Side-chain changes in a nanobody against a DUF1825 protein

The target was a DUF1825 domain-containing protein from Caudoviricetes.

Target sequence: MSDFFKNEMVRGDIQEMAELQQYCMRAMMTFPALSPEKQYEYFDVLMTLIEKQKIFYTRLTLSDDEEAKEMLKSMRDGALLLGAEPGENLLEMFDDLLTKVEKMRAEAQRRMDA

Starting nanobody, numbered sequentially rather than by an antibody scheme: EVQLVESGGGVVQPGGSLRLSCAASGFTFDNYNPYWYRQAAGIERELIATIGLLGQIDYVDSVKGRFTISRDNSENTMYLQMNSLRAEDTGLYYCARSESAGGIGLYWGQGTLVTVSS

Here is the predicted structure of the unmutated complex.
Amino acid sequence: MSDFFKNEMVRGDIQEMAELQQYCMRAMMTFPALSPEKQYEYFDVLMTLIEKQKIFYTRLTLSDDEEAKEMLKSMRDGALLLGAEPGENLLEMFDDLLTKVEKMRAEAQRRMDA
Amino acid sequence: EVQLVESGGGVVQPGGSLRLSCAASGFTFDNYNPYWYRQAAGIERELIATIGLLGQIDYVDSVKGRFTISRDNSENTMYLQMNSLRAEDTGLYYCARSESAGGIGLYWGQGTLVTVSS
Repeated sequence: MSDFFKNEMVRGDIQEMAELQQYCMRAMMTFPALSPEKQYEYFDVLMTLIEKQKIFYTRLTLSDDEEAKEMLKSMRDGALLLGAEPGENLLEMFDDLLTKVEKMRAEAQRRMDA
Repeated sequence: EVQLVESGGGVVQPGGSLRLSCAASGFTFDNYNPYWYRQAAGIERELIATIGLLGQIDYVDSVKGRFTISRDNSENTMYLQMNSLRAEDTGLYYCARSESAGGIGLYWGQGTLVTVSS
């Protein structure tokens, strides 16, 4: 384990993102049955997860650590599997996802008010 | 190439025990959260156990007290000790890893079959 990954804040950030992901995956299993309030909460948590991933991605890109480069490659490979164009800036992909999720959260908010 | 290889499955009687192993290669195992899933015939894969980077452990209710997850970072291996096995534990057991820190996708092993039968 490299010095980058020995850092307690780095390890804590990874664990926190994993916990948010587990919440999102579980909520997606029952999404149509969720109340508008719970759908709003789901999108709010998902936006929080994407923001944390974006920040963590930036930390990886700024590191010279070889294990950080490995994880950065894993993030890029995952994006390609999800349909990102080869050579696409992943920071732009994260921003695009945030915009899309924000619109969905706004729709859930409208259903809460109706 | 990221690889996860499960082993230790087999046929066991109800009340018996098995220890599953998940050997990881092609990545730095210490830096990722691994998972155990299982799949019974005709059913979707079910997350049953996880062990986090900080030692956080979680189980689905149906296996609590019977199954124990562990990891050995020096061996790049995760384990699942299964005790007091029941017929409903029969299925294909997979280890998995997230594609990235909190990523949506998972890398899957090929699975190891566990059969609990009288």

Structures and outcomes alike were computed, so each comparison rested on a prediction and none on an assay.

1. With p.Tyr32Val engineered into the starting nanobody, the target was predicted to find it a looser partner. Tyr32, in the binder's CDR1, had rested against target Met71, whereas the valine candidate could not be placed reliably. A short, branched side chain probably could not replace the broad face that an aromatic ring offers to methionine. The starting design remained the incumbent.

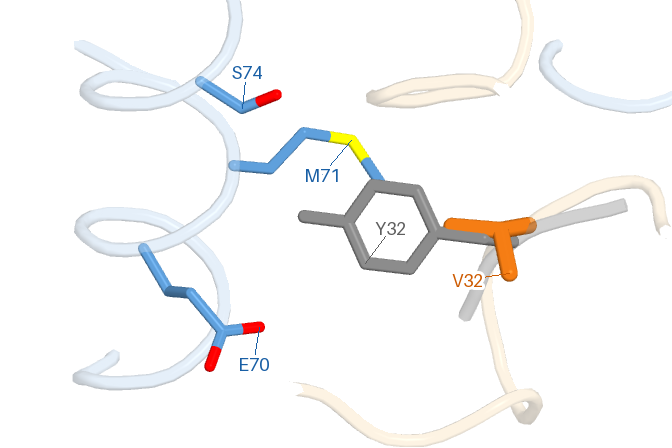
The p.Tyr32Val change, overlaid on the earlier pose near target Glu70, Met71 and Ser74, with the old side chain gray, the new one orange and target residues blue. Only one of the repeated predictions is pictured each time, with dashes for its possible hydrogen bonds; the text follows the consensus of the predictions, so the two can differ.

2. The p.Ala101Ile candidate was predicted to associate with the target far more readily than the incumbent. Alanine at this CDR3 position had touched target Ile14 and Phe56. In a shifted pose, isoleucine lay against target Gln53, Met75, Ala79, Leu82 and Phe94, and its backbone hydrogen-bonded to Gln21. Better filling of this largely nonpolar pocket apparently outweighed the loss of hydrogen bonds from CDR1 to target Glu70 and Gln15. The candidate became the incumbent.

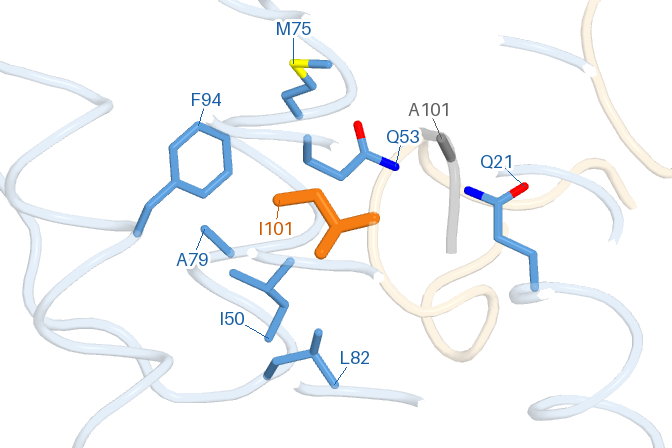
The p.Ala101Ile change among target Gln53, Met75, Ala79, Leu82 and Phe94, with the old binder overlaid on the new pose.

3. The changes p.Gln56His/p.Ser100Met gave a predicted gain in affinity. In CDR3, Ser100 had made hydrogen bonds to target Gln21, Gln53 and Ser74; methionine instead nestled among target Met17, Met71 and Met75, a natural setting for a flexible, nonpolar chain. In CDR2, His56 kept the backbone hydrogen bond to target Gln22 and also leaned against that residue. Neither change was tested alone, and both were carried forward.

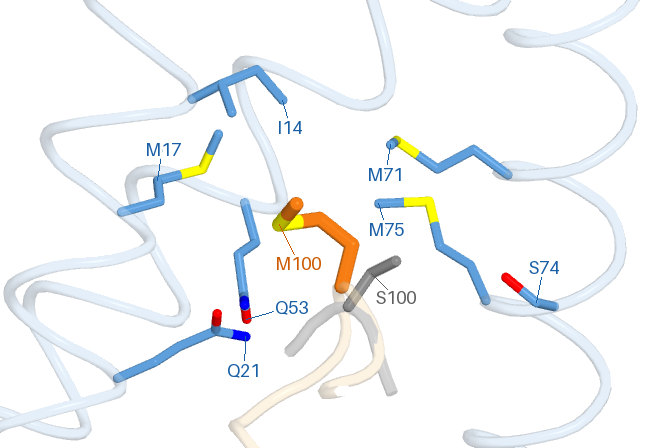
The p.Ser100Met change near target Met17, Gln21, Met71, Ser74 and Met75.

4. When p.Gly26Val/p.Ile104Asn was tried, modelled binding held roughly steady. In CDR1, Val26 settled against target Glu70, which glycine had only grazed. In CDR3, residue 104 left target Gly78 and Leu82 to touch Met28 and hydrogen-bond with Tyr42 and the Cys24 backbone. Elsewhere, binder Val2 lost target Glu70, and binder Asp58 lost its bond to target Gln22. Gains and losses may have cancelled, and the incumbent stayed.

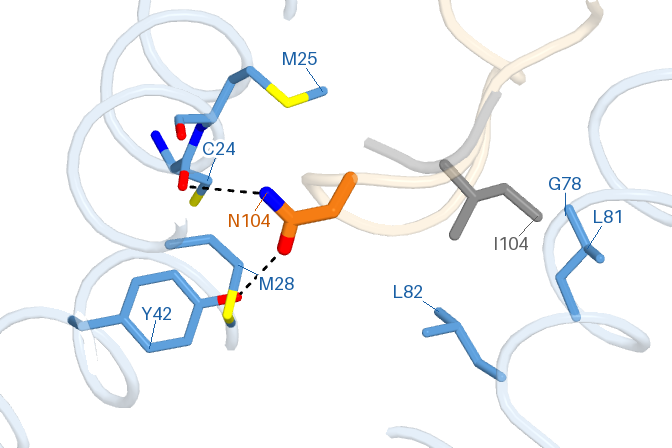
The p.Ile104Asn change with target Cys24, Met28, Tyr42, Gly78 and Leu82.

5. Built into the incumbent, p.Asn31Leu was predicted to make it a far looser partner. Asn31 in CDR1 had touched target Phe5 and hydrogen-bonded to Arg11. Leucine kept Phe5 and reached target Met71, but its side chain could form no hydrogen bond. Binder Asp30 also lost target Met1 and traded its backbone bond to Arg11 for a salt bridge. The original polar arrangement seemed worth more than added nonpolar contact, and the change was dropped.

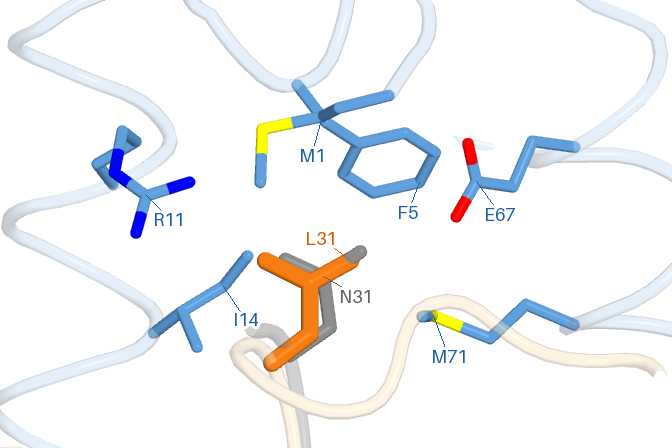
The p.Asn31Leu change near target Met1, Phe5, Arg11 and Met71.

6. The target was expected to associate far less readily with the p.Tyr35Arg candidate than with the incumbent. The CDR1 tyrosine had lain against target Met25; arginine instead hydrogen-bonded to target Gln22 and the Ala18 backbone. The pose shifted, and binder Val2, Asp30 and Asn31 lost their respective contacts with target Glu70, Met1 and Arg11. The new polar bonds were apparently poor compensation for a ring that helped seat the binder. Tyrosine was retained.

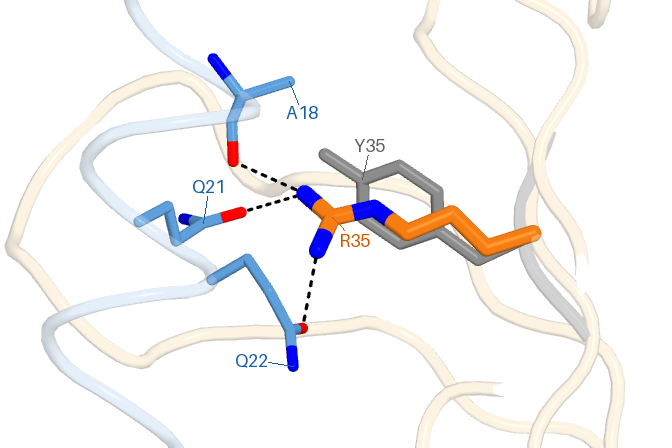
The p.Tyr35Arg change near target Ala18, Gln21 and Gln22, with the old binder overlaid on the new pose.

7. The pair p.Asn31Leu/p.Gly52Tyr led to a large loss of predicted affinity. In the incumbent, Asn31 had engaged target Phe5 and Arg11, and the backbone of CDR2 Gly52 had bonded to target Gln22. No dependable pose emerged for the candidate, which was set aside. Tyrosine might have crowded a close backbone approach, but the leucine had already been very costly alone, so the effect of position 52 remained unknown.

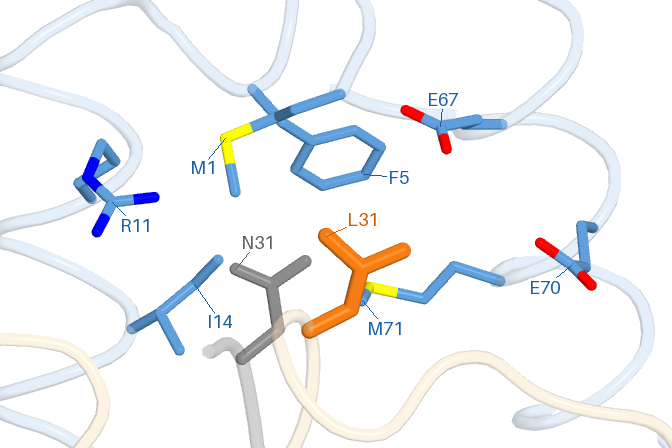
The p.Asn31Leu change with target Phe5, Arg11, Glu67, Glu70 and Met71.

8. With p.Ile51Leu, binding dropped according to the model. This CDR2 isoleucine had only brushed target Gln22, and leucine made no consistent contact with the target. Meanwhile, target Met25 exchanged binder Leu47 for binder Ile104 as a neighbour. These contacts did not explain the decline, although altered branching might have disturbed the nanobody's own packing. The incumbent was kept.

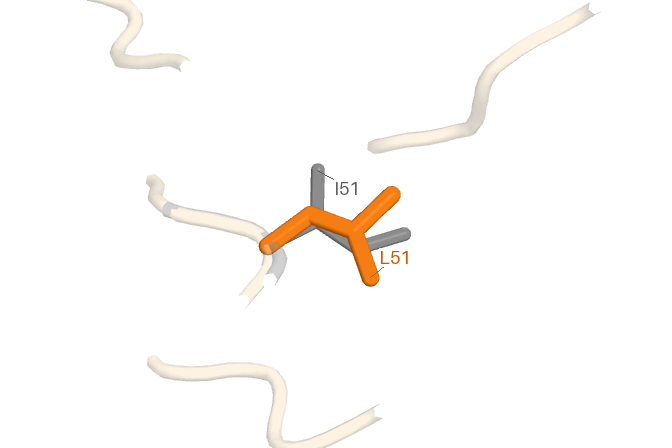
The p.Ile51Leu change, with the old binder overlaid on the new pose and no target residue near enough to draw.

9. A binder carrying p.Thr28Asp/p.Arg97Asn was predicted to be a far looser partner for the target. Arg97, at the base of CDR3, had formed a salt bridge with target Glu70 and a hydrogen bond with Ser74, while CDR1 Thr28 had skimmed target Glu67. The candidate's placement was uncertain. Removing a positive charge and adding a negative one beside two glutamates plausibly hurt, though the two effects could not be separated. Neither change was kept.

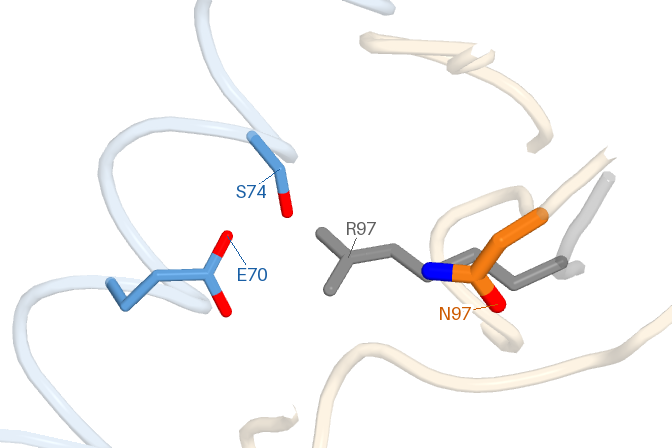
The p.Arg97Asn change, overlaid on the earlier pose beside target Glu70 and Ser74.

10. The p.Met100Asn/p.Gly102Leu candidate was computed to associate less readily than the incumbent. In CDR3, Asn100 gave up the contacts with target Met17, Met71 and Met75 and made a backbone bond to Gln53. Leu102 reached target Leu46 and Ile50, keeping glycine's backbone bond to Gln53 but not that to Gln21. Leaving the methionine cluster was a plausible cost, but bulk at position 102 could also have contributed. The incumbent stood.

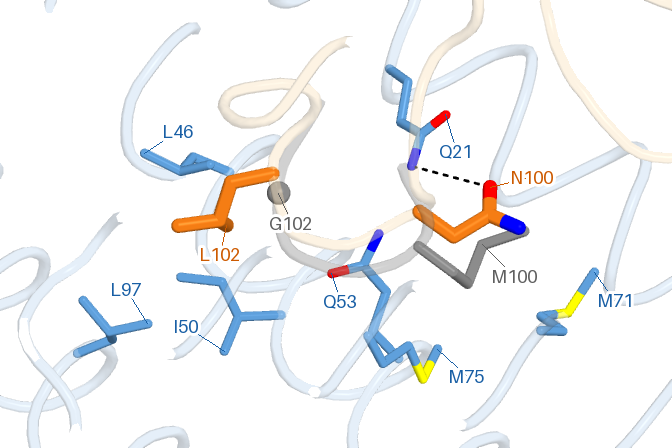
The p.Met100Asn/p.Gly102Leu changes among target Leu46, Ile50, Gln53, Met71 and Met75.

11. For p.Asp30Ser/p.Asn33Phe, the prediction was a large loss of affinity. In CDR1, Asp30 had touched target Met1 and bonded through its backbone to Arg11, while Asn33 had sat against target Ala18 and hydrogen-bonded to its backbone. The candidate yielded no trustworthy pose and was discarded. A phenyl ring could not supply that last bond and may have been too large so near the helix, although the serine's share was unresolved.

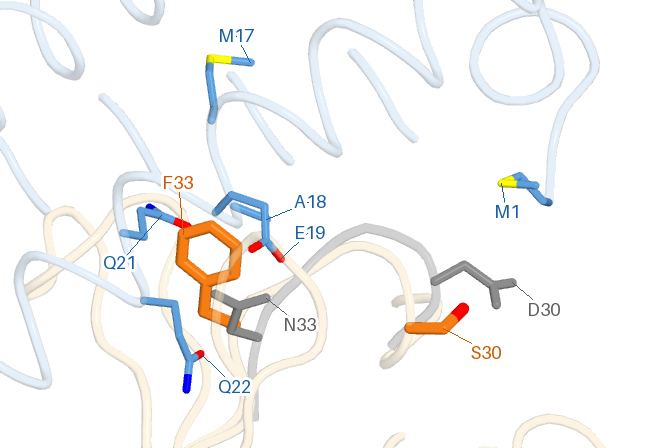
The p.Asp30Ser/p.Asn33Phe changes, overlaid on the earlier pose near target Met1, Met17, Ala18 and Gln22.

12. When p.His56Asn/p.Ser98Gly was tried, modelled binding rose. Asn56 in CDR2 gave up histidine's packing against target Gln22, kept the backbone bond to it, and added a hydrogen bond to target Glu19, whose carboxylate suited an amide donor. In CDR3, Gly98 lost serine's bond to target Gln21, which now bonded to binder Tyr35. Binder Tyr107 lost its bond to target Asp77. Either change might have supplied the benefit, and both entered the incumbent.

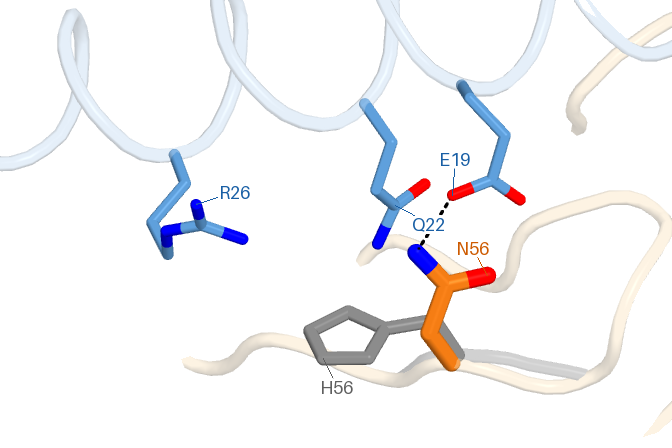
The p.His56Asn change beside target Glu19, Gln22 and Arg26.

13. With p.Asn33Leu/p.Gly102Ala introduced, the target was expected to find the binder a far looser partner. Leu33 in CDR1 touched target Gln15 and Ala18 but lacked asparagine's bond to the Ala18 backbone. Ala102 in CDR3 kept the backbone bond to target Gln53 and added contact with Ile50. The pose moved, and binder Asn31 lost its bond to target Arg11. Extra nonpolar contact seemingly did not repay the disturbed seating, whichever change caused it, and the incumbent remained.

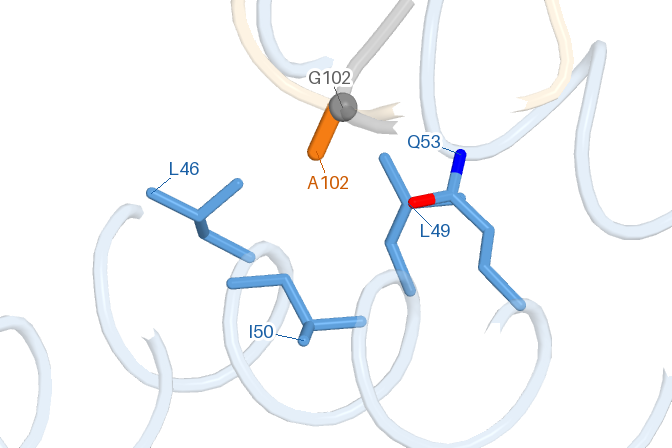
The p.Gly102Ala change near target Leu46, Leu49, Ile50 and Gln53.

14. The p.Leu106Ser candidate was predicted to associate less readily than the incumbent. The CDR3 leucine had covered target Ser74 and Asp77, whereas serine scarcely reached Asp77 and Leu81. Contacts also rearranged in CDR1, where Tyr32 moved from target Met71 to Ser74 and Tyr35 lost its bond to target Gln21. Leucine was retained; its bulk appeared useful even against polar residues.

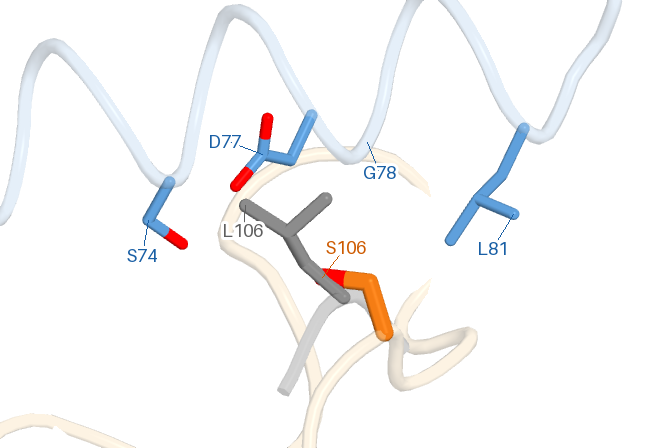
The p.Leu106Ser change with target Ser74, Asp77, Gly78 and Leu81.

15. The changes p.Tyr35Gln/p.Gly98Leu brought a large predicted loss of affinity. Binder Tyr35 had bonded to target Gln21 and rested on Met25, but glutamine made only glancing contact with target Gln22. Binder Leu98 pressed against target Ala18 and Gln21, where glycine had hardly made contact. The result fitted a need for the ring, as in candidate 6, though crowding by leucine was also possible. Both changes were dropped.

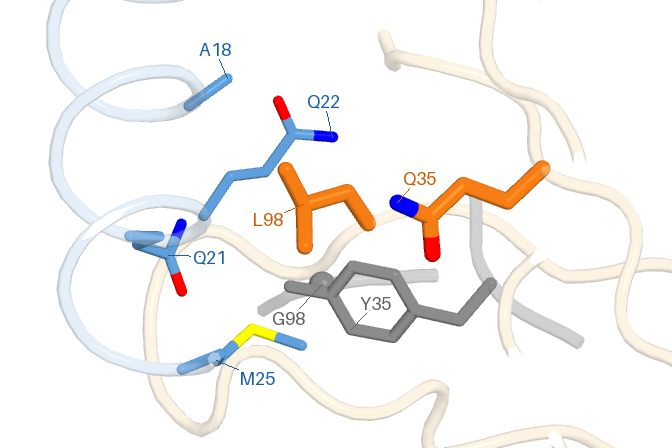
The p.Tyr35Gln/p.Gly98Leu changes near target Ala18, Gln21, Gln22 and Met25.

16. With p.Gly26Asn/p.Tyr32Arg, binding fell sharply in the model. In CDR1, Asn26 lost glycine's faint contact with target Glu70, while Arg32 preserved contact with target Met71 and added a salt bridge to Glu70. However, binder Arg97 and Tyr35 lost their respective hydrogen bonds to target Ser74 and Gln21. A second arginine near Glu70 may have upset the existing network, although neither change was isolated. The incumbent stayed.

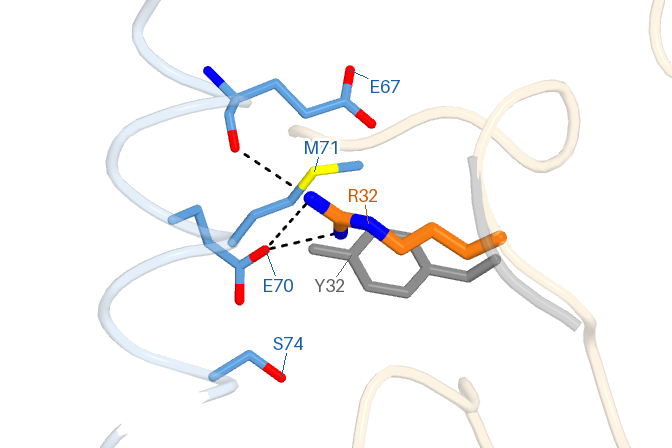
The p.Tyr32Arg change beside target Glu67, Glu70, Met71 and Ser74.

17. Engineering p.Arg97Leu into the incumbent gave the target a far looser partner, by prediction. Leucine could reproduce neither the CDR3 arginine's salt bridge to target Glu70 nor its hydrogen bond to Ser74, and no reliable complex was obtained. This single change supported the inference from candidate 9 that a long, positively charged side chain anchored this region. Arginine was kept.

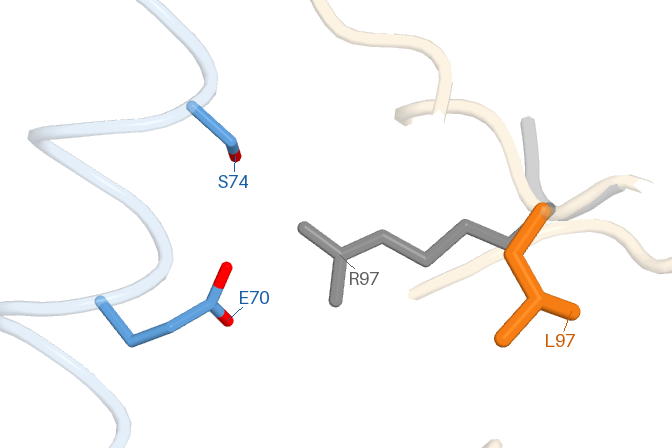
The p.Arg97Leu change, overlaid on the earlier pose near target Glu70 and Ser74.

The best design overall was candidate 12, which differed from the start by p.Gln56Asn/p.Ser98Gly/p.Ser100Met/p.Ala101Ile. Its predicted binding was far better than that of the starting nanobody, and its interface was modelled with confidence.

Final sequence: EVQLVESGGGVVQPGGSLRLSCAASGFTFDNYNPYWYRQAAGIERELIATIGLLGNIDYVDSVKGRFTISRDNSENTMYLQMNSLRAEDTGLYYCARGEMIGGIGLYWGQGTLVTVSS

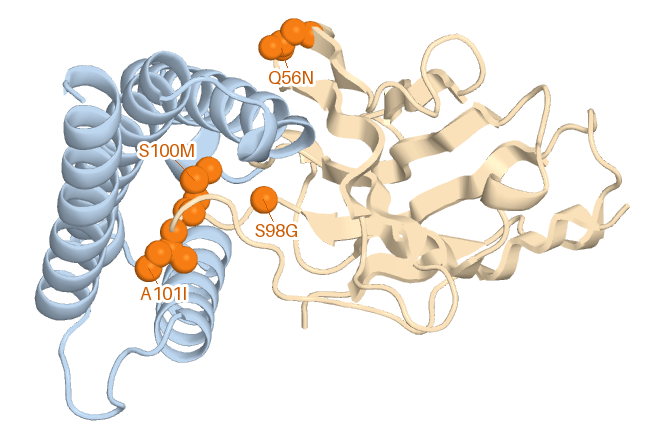
The whole final complex, with the target pale blue, the binder pale orange and the side chains that differ from the start as orange spheres.

The predictions favored a binder whose CDR3 set nonpolar side chains among the target's helices. The clearest case was Ile101, which finally lay against target Met75, Gly78, Ala79, Phe94 and Leu97. Binder Leu106 provided useful bulk over target Ser74 and Asp77. Binder Met100 suited the target's methionine cluster, although it was only ever changed alongside another residue.

Around that core, the predictions favored the binder's aromatic Tyr32 and Tyr35 against target Met71 and Met25, its cationic Arg97 facing target Glu70, and the amide of its Asn31 beside target Arg11. Paired changes gave weaker support to asparagines at binder positions 33 and 56 and glycines at 98 and 102. Binder Leu53, Leu54 and Asp58 also lined the interface but were never varied.

The changes to avoid, on these predictions, were replacing either tyrosine, shortening Leu106, altering Ile51 to leucine, and exchanging the binder's polar anchors for nonpolar groups. A new salt bridge or hydrophobic contact did not by itself make a better design, and several candidates that gained one ranked far lower as established contacts elsewhere gave way.